User: A lone tryptophan stands out in an arginine-rich site on the DUF2382 domain-containing protein from Halobacteria. What does a 64-residue minibinder need to fit there?

The target sequence: MTTEQGADDPLPPADHPLVGDRHEAVDLPVIEPSVARESVDSSGRVGAVAYPFRVYETEIEVDRPLFAPRKDRRVISVDRSRRLAVRADTLPEVAEKRVEDVLVLPGELSPEQADEKAEEAAFQWTLRGSILAEAPEIEFEEVVDAYKLFWLAERPDGDVIIDSVRDDQRPFEG

The starting design: MKRKYRHYVFDSDGNLLGEEISDFDMIDSILVIDKDGIKKTKSFNEIINSDDYIAIQEPFYVED

Structure prediction before any mutation:
Amino acid sequence: MTTEQGADDPLPPADHPLVGDRHEAVDLPVIEPSVARESVDSSGRVGAVAYPFRVYETEIEVDRPLFAPRKDRRVISVDRSRRLAVRADTLPEVAEKRVEDVLVLPGELSPEQADEKAEEAAFQWTLRGSILAEAPEIEFEEVVDAYKLFWLAERPDGDVIIDSVRDDQRPFEG
Amino acid sequence: MKRKYRHYVFDSDGNLLGEEISDFDMIDSILVIDKDGIKKTKSFNEIINSDDYIAIQEPFYVED
């Protein structure tokens, strides 16, 4: 019997075609990039994709038996295109920027659906972290809508996608 | 410091079904175990698009 199962049957790769609105130029509220598009090394043009995010500064209060209520503050970022809640440290800086030659992705989640996703994430993180907690009270102190820019670069060994904010790169499935 | 990503999958009742660590902020699949102990490898895209699951991503840092 094997104890190291990366996958029993490899599932087909996730199908994430980039479909959205192409713009020659558009003004977008963007999460401040740390990686400039012009600094990206590519054998061809550098593409740009804008992913819609909704970011929440949340206050979470949990009543505890025999103790004062516990209050936590969490930042939750919801990727409205990939439908994923992401834990974050702080609210991002957002600036209005003119972005050229960009594919703007639609939100698969509506703002209301993103709110529900953020609440679910806050709830689950709270329950996982406490054995004696009652159901948490969750309040959004601040909500920010912004796009995160990703750069698409062509490299001799394959295309890559680059997170403009975190300077992370990964192979781009194409 | 190197950034990694932990992906958690919960059922709608809050039970942890699976956890996967990756170097990338995207994974193709994840192994989930239900409360009966049955293991299944599921497409992550199926997970995030289903009301049966709640998926959460947590970046974290490790030393090289």

Reply: All structures and binding outcomes here are computed predictions, and none comes from an assay. In the starting model, the binder's fifth strand pairs with a target strand through backbone hydrogen bonds and rests against the helix bearing that tryptophan, W125. A binder loop reaches target R82 and R170, while the binder's first strand meets target R166 and D168.

User: Trial 1 is I48→L, in the binder's helix. What happens?

Reply: Predicted binding is stronger. Isoleucine only grazes target R82 and R83, whereas leucine settles against target L84, although binder M26 loses its contact with target R170. Moving the side chain's branch one carbon outward probably helps it reach this hydrophobic neighbour. The mutation enters the working design.

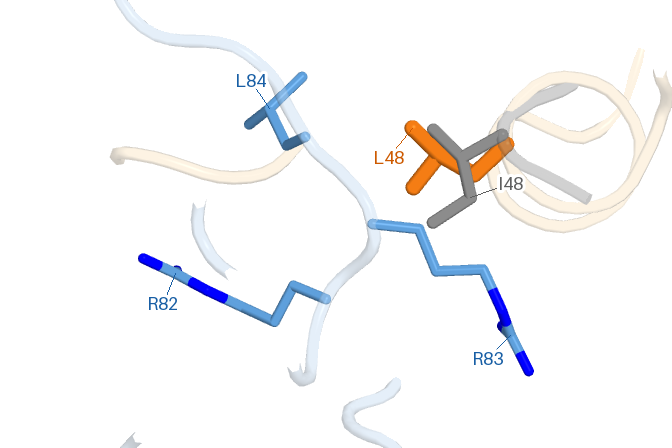
I48→L beside target R82, R83 and L84, with the old side chain gray, the new one orange and target residues blue. Dashes in these pictures mark polar contacts in a single prediction; the text counts only contacts that most of the models share.

User: How does D25→E, in the binder's loop, fare in trial 2?

Reply: It is strongly disfavored by the calculation, so D25 stays. Aspartate forms salt bridges with target R82 and R170. Glutamate keeps the first but trades the second for target K148, and both acids lie near the like charge of target D163. The extra methylene seems to misplace the carboxylate, suggesting that its partner matters as well as its charge.

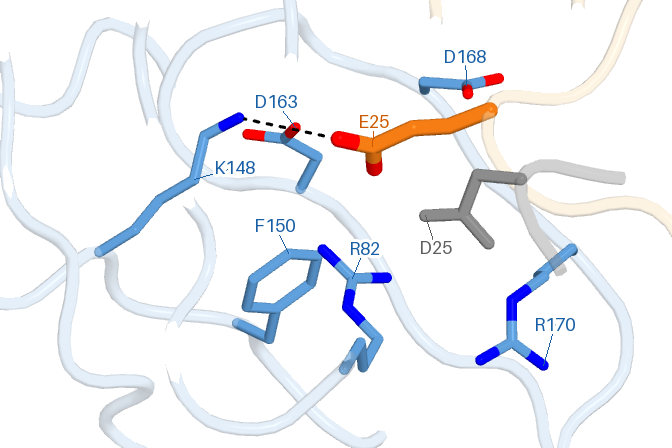
D25→E among target R82, K148, D163 and R170.

User: Trial 3 changes both its neighbours with F24→S/M26→Y. What is the result?

Reply: Predicted binding is much weaker, and neither mutation is kept. Binder F24 lies against target R170 and P171, while serine hardly reaches R170. Binder position 26 switches from target R82 to D15, and binder P59 comes away from target V86. Losing the phenyl ring is a plausible cause, but this trial cannot separate the two mutations.

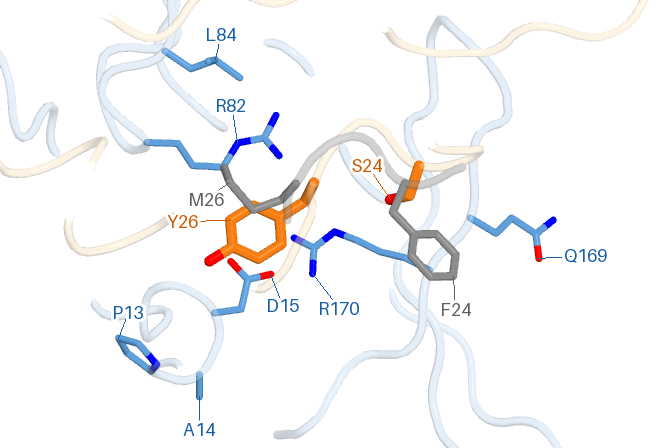
F24→S/M26→Y with target D15, R82 and R170.

User: What about N45→E in trial 4?

Reply: Predicted binding is essentially unchanged, and the working design keeps N45. This binder helix residue has no steady partner on the target. Glutamate just brushes target H16, and binder D28 gains a contact with target P13. The position appears too peripheral for this change to matter.

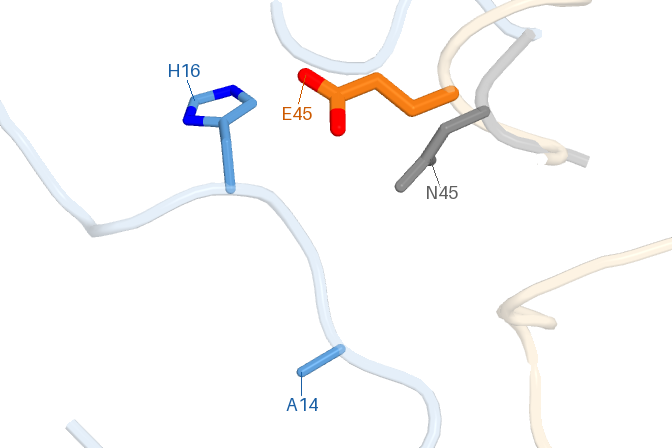
N45→E near target A14 and H16.

User: Trial 5 puts I56→D in the binder's fifth strand. How does that go?

Reply: It is predicted to destabilize the complex severely and is dropped. Isoleucine nestles against target R87, A121 and Q124, between the target's strand and helix. With aspartate, the binder cannot be placed reliably, so there are no new contacts to interpret. A likely cost is putting a charge, which prefers water, where a hydrophobic side chain fits.

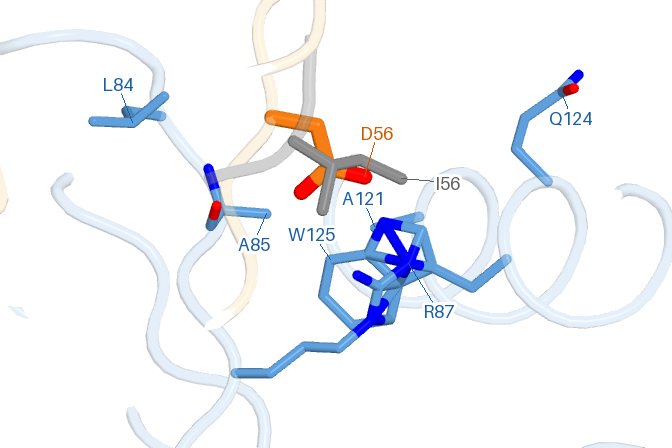
I56→D with target R87, A121, Q124 and W125.

User: And I27→G/L48→F in trial 6?

Reply: The calculation heavily disfavors the pair, leaving the working design as it is. Beforehand, binder loop residue I27 has no lasting target contact and binder L48 touches target L84. Afterwards, no trustworthy arrangement emerges. Glycine might loosen the loop, or phenylalanine might crowd the interface, but neither effect is isolated.

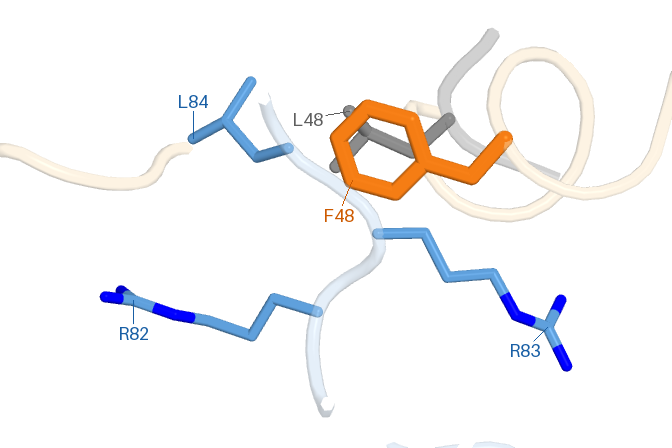
The L48→F mutation beside target R82, R83 and L84.

User: What does P59→Q do in trial 7?

Reply: It makes predicted binding weaker, so proline remains. From the binder's fifth strand, P59 leans on target V86, whereas glutamine merely skims target R166. New hydrogen bonds link binder A55 to target A85 and binder Q57 to target R166, but binder R3 loses its packing against that arginine. The added bonds apparently fail to repay the lost packing.

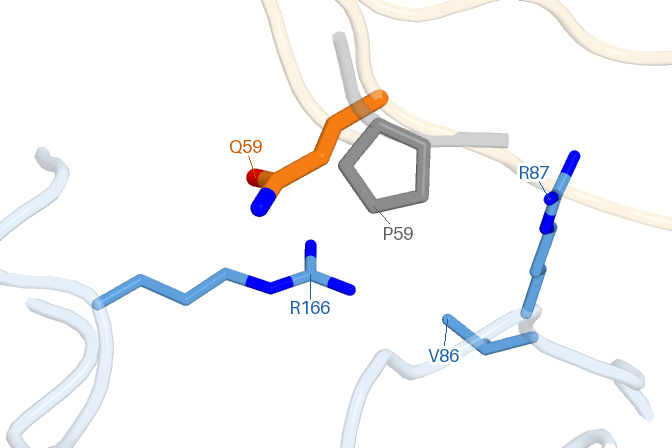
P59→Q with target V86, R87 and R166.

User: Trial 8 returns to the loop with D25→T. What is predicted?

Reply: Predicted binding is far weaker, and D25 is retained. The aspartate bridges to target R82 and R170, while the threonine variant has no dependable modelled position. A neutral hydroxyl cannot form salt bridges. Together with the glutamate result, this suggests a need for a precisely placed negative charge.

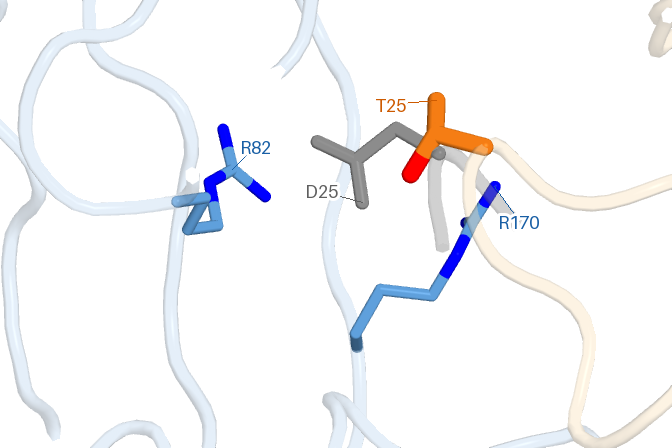
D25→T beside target R82 and R170.

User: How about Q57→E in trial 9?

Reply: This mutation is predicted to destabilize the complex greatly and is not kept. Binder Q57 lies across target L84 and V86 while its backbone hydrogen-bonds to target A85 and R87. Glutamate has nearly the same shape, yet the binder's placement becomes uncertain. A charge may be poorly tolerated over those hydrophobic side chains.

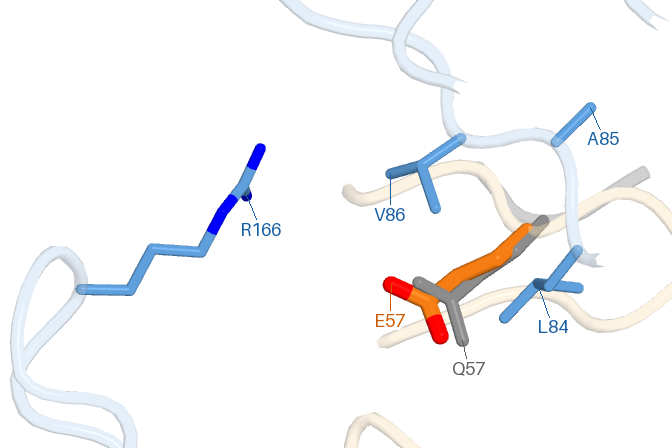
Q57→E with target L84, A85, V86 and R166.

User: Trial 10 tries Q57→M at the same position. How does it compare?

Reply: Predicted binding is weaker than for the working design, which keeps Q57. Methionine preserves both the packing against target L84 and V86 and the backbone pairing, so its own contacts do not explain the drop. Binder P59 does lose target V86, which may contribute. Both replacements are consistent with a preference for a polar but uncharged side chain here.

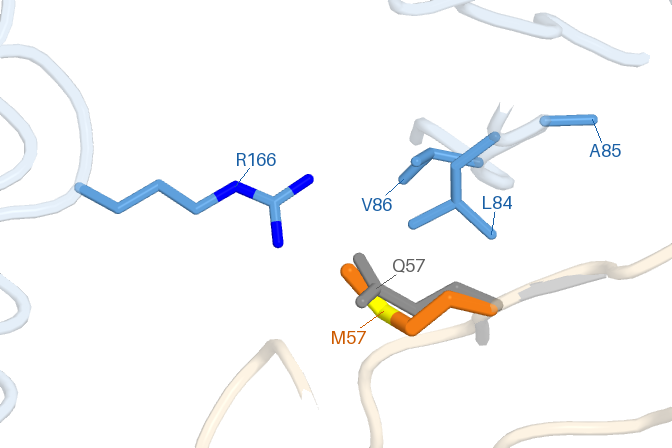
Q57→M alongside target L84, A85, V86 and R166.

User: What comes of I56→P in trial 11?

Reply: It is sharply disfavored by the calculation, and isoleucine stays. In place of the fit against target R87, A121 and Q124, there is no reliable model of the complex. Proline lacks a backbone NH and tends to disrupt strands. Like aspartate, it probably cannot replace a branched, hydrophobic residue well suited to a strand.

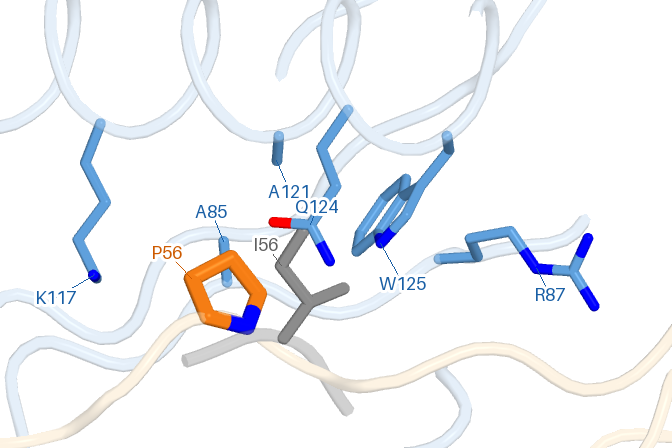
I56→P among target R87, A121, Q124 and W125.

User: Trial 12 moves to the binder's first strand with R3→W. What follows?

Reply: The mutation is predicted to stabilize the complex and joins the working design. Binder R3 forms a salt bridge with target D168 but also sits near the positive charge of target R166. Tryptophan keeps the packing against both, along with the hydrogen bond to the R166 backbone. Relief from repulsion, with a broad ring to rest on the arginine, plausibly outweighs the lost salt bridge.

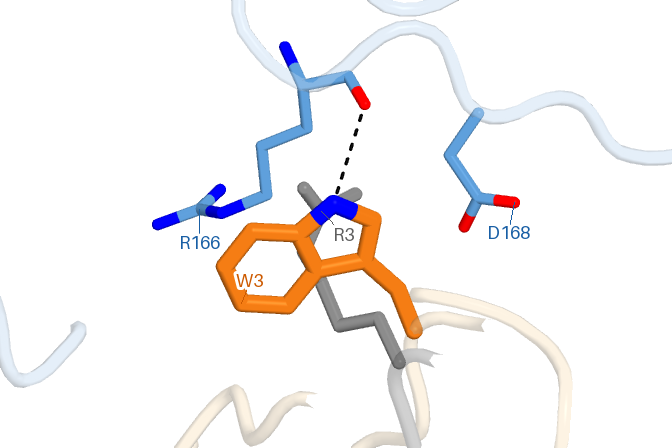
R3→W beside target R166 and D168.

User: What is the effect of N45→D in trial 13?

Reply: The calculation has no real preference, so N45 remains. Where asparagine has no steady contact, aspartate gains a salt bridge with target R83, while binder M26 loses target R82. These changes may cancel, or an exposed salt bridge may be worth little. Neither acid at position 45 gives a predicted advantage.

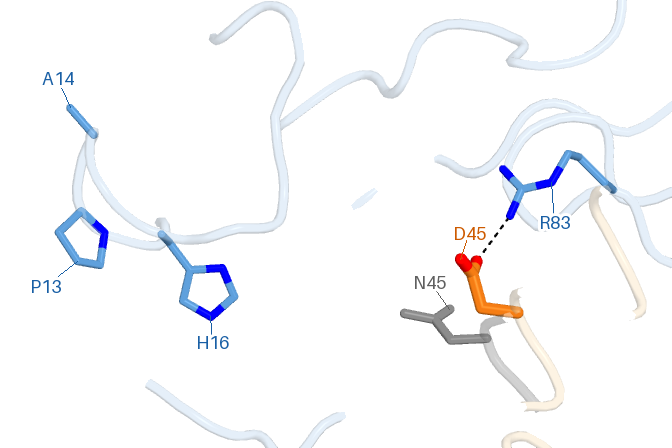
N45→D with target P13, A14, H16 and R83.

User: Trial 14 combines E58→D/Y61→E in the fifth strand. How does that turn out?

Reply: Predicted binding is stronger, and both mutations pass into the working design. Binder D58 keeps glutamate's packing and salt bridge with target R87 and also meets target W125. Binder position 61 has no steady target contact before or after. Elsewhere, binder Y8 gains target W125, binder M26 gains target D15, and binder D25 adds a backbone hydrogen bond with target R82, while binder I56 loses target R87 and Q124. The interface seems to resettle around the target's tryptophan, though neither mutation can take the credit alone.

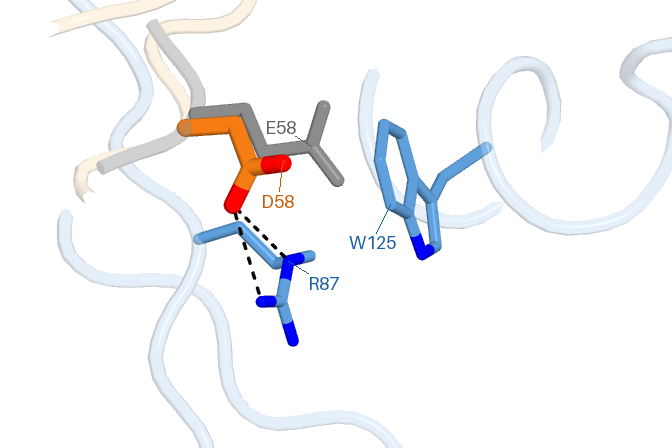
The E58→D mutation beside target R87 and W125.

User: Trial 15 tests F24→S by itself. What does it show?

Reply: Predicted binding is much weaker, so F24 stays. The phenyl ring covers target P12, R170 and P171, whereas serine only grazes R170. Binder N49 also loses a hydrogen bond to target R83, and binder D58 parts from target W125. This mutation alone is enough for a large predicted loss, probably because serine cannot fill the space against the prolines and the arginine.

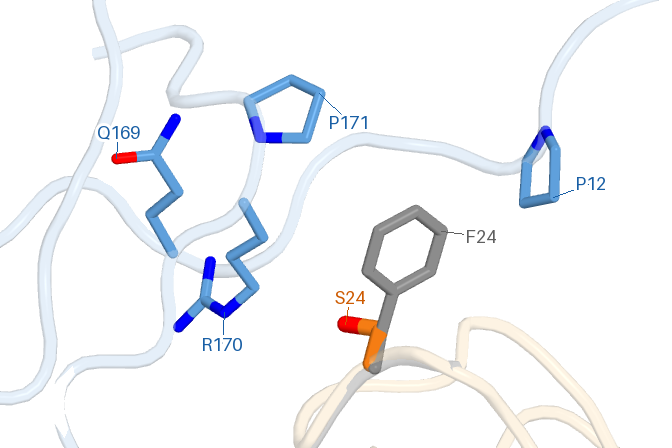
F24→S with target P12, Q169, R170 and P171.

User: And D25→P in trial 16?

Reply: It is predicted to destabilize the complex substantially and is set aside. Proline keeps the backbone hydrogen bond with target R82 and touches target F150, but forfeits the salt bridge to target R170. The loop's other contacts shift too: binder F24 exchanges target P171 for F150 and I161, and binder M26 exchanges target D15 and R170 for Y51. None of the replacements at binder position 25 shows the bridge to target R170, which points to that pairing as the important one.

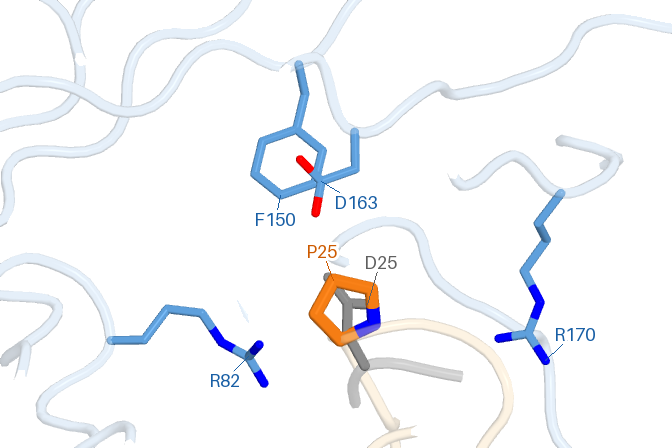
D25→P among target R82, F150, D163 and R170.

User: Which design comes out best overall?

Reply: It is the one carrying R3→W/I48→L/E58→D/Y61→E. Its predicted binding is much stronger than the starting design's, and its interface is modelled with confidence.

Its sequence: MKWKYRHYVFDSDGNLLGEEISDFDMIDSILVIDKDGIKKTKSFNEILNSDDYIAIQDPFEVED

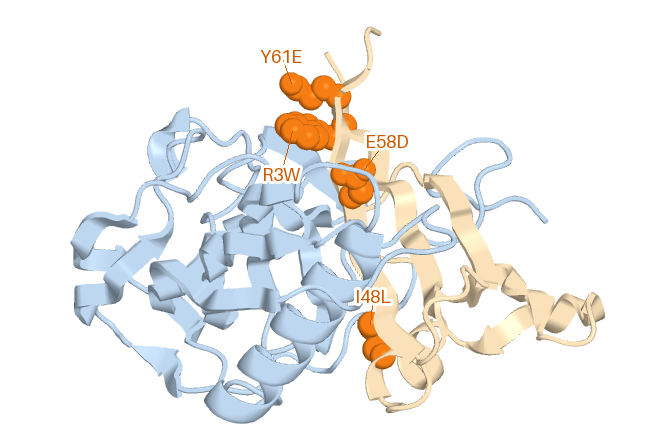
The whole final complex, with the target pale blue, the binder pale orange and the side chains that differ from the start as orange spheres.

User: So what does this target want from a binder?

Reply: The predictions favor a binder strand paired with the backbone of target A85 and R87. Along it, they favor a branched hydrophobic I56 against target A121 and W125, a neutral Q57 over target L84 and V86, and P59 against target V86. Binder D58 supplies an acid for target R87, though its advantage is seen only together with binder E61.

In the binder's loop, they favor an aromatic F24 against target P12, R170 and P171, and the short acid D25 paired with that same arginine. Elsewhere, they prefer binder L48 against target L84, and tryptophan over arginine at binder position 3, beside the positive target R166.

The binder changes they argue against are shrinking F24 to serine, lengthening or neutralizing D25, putting aspartate or proline at 56, glutamate or methionine at 57, and glutamine at 59. An acid at binder position 45 brings no predicted gain, even when it finds one of the target's arginines.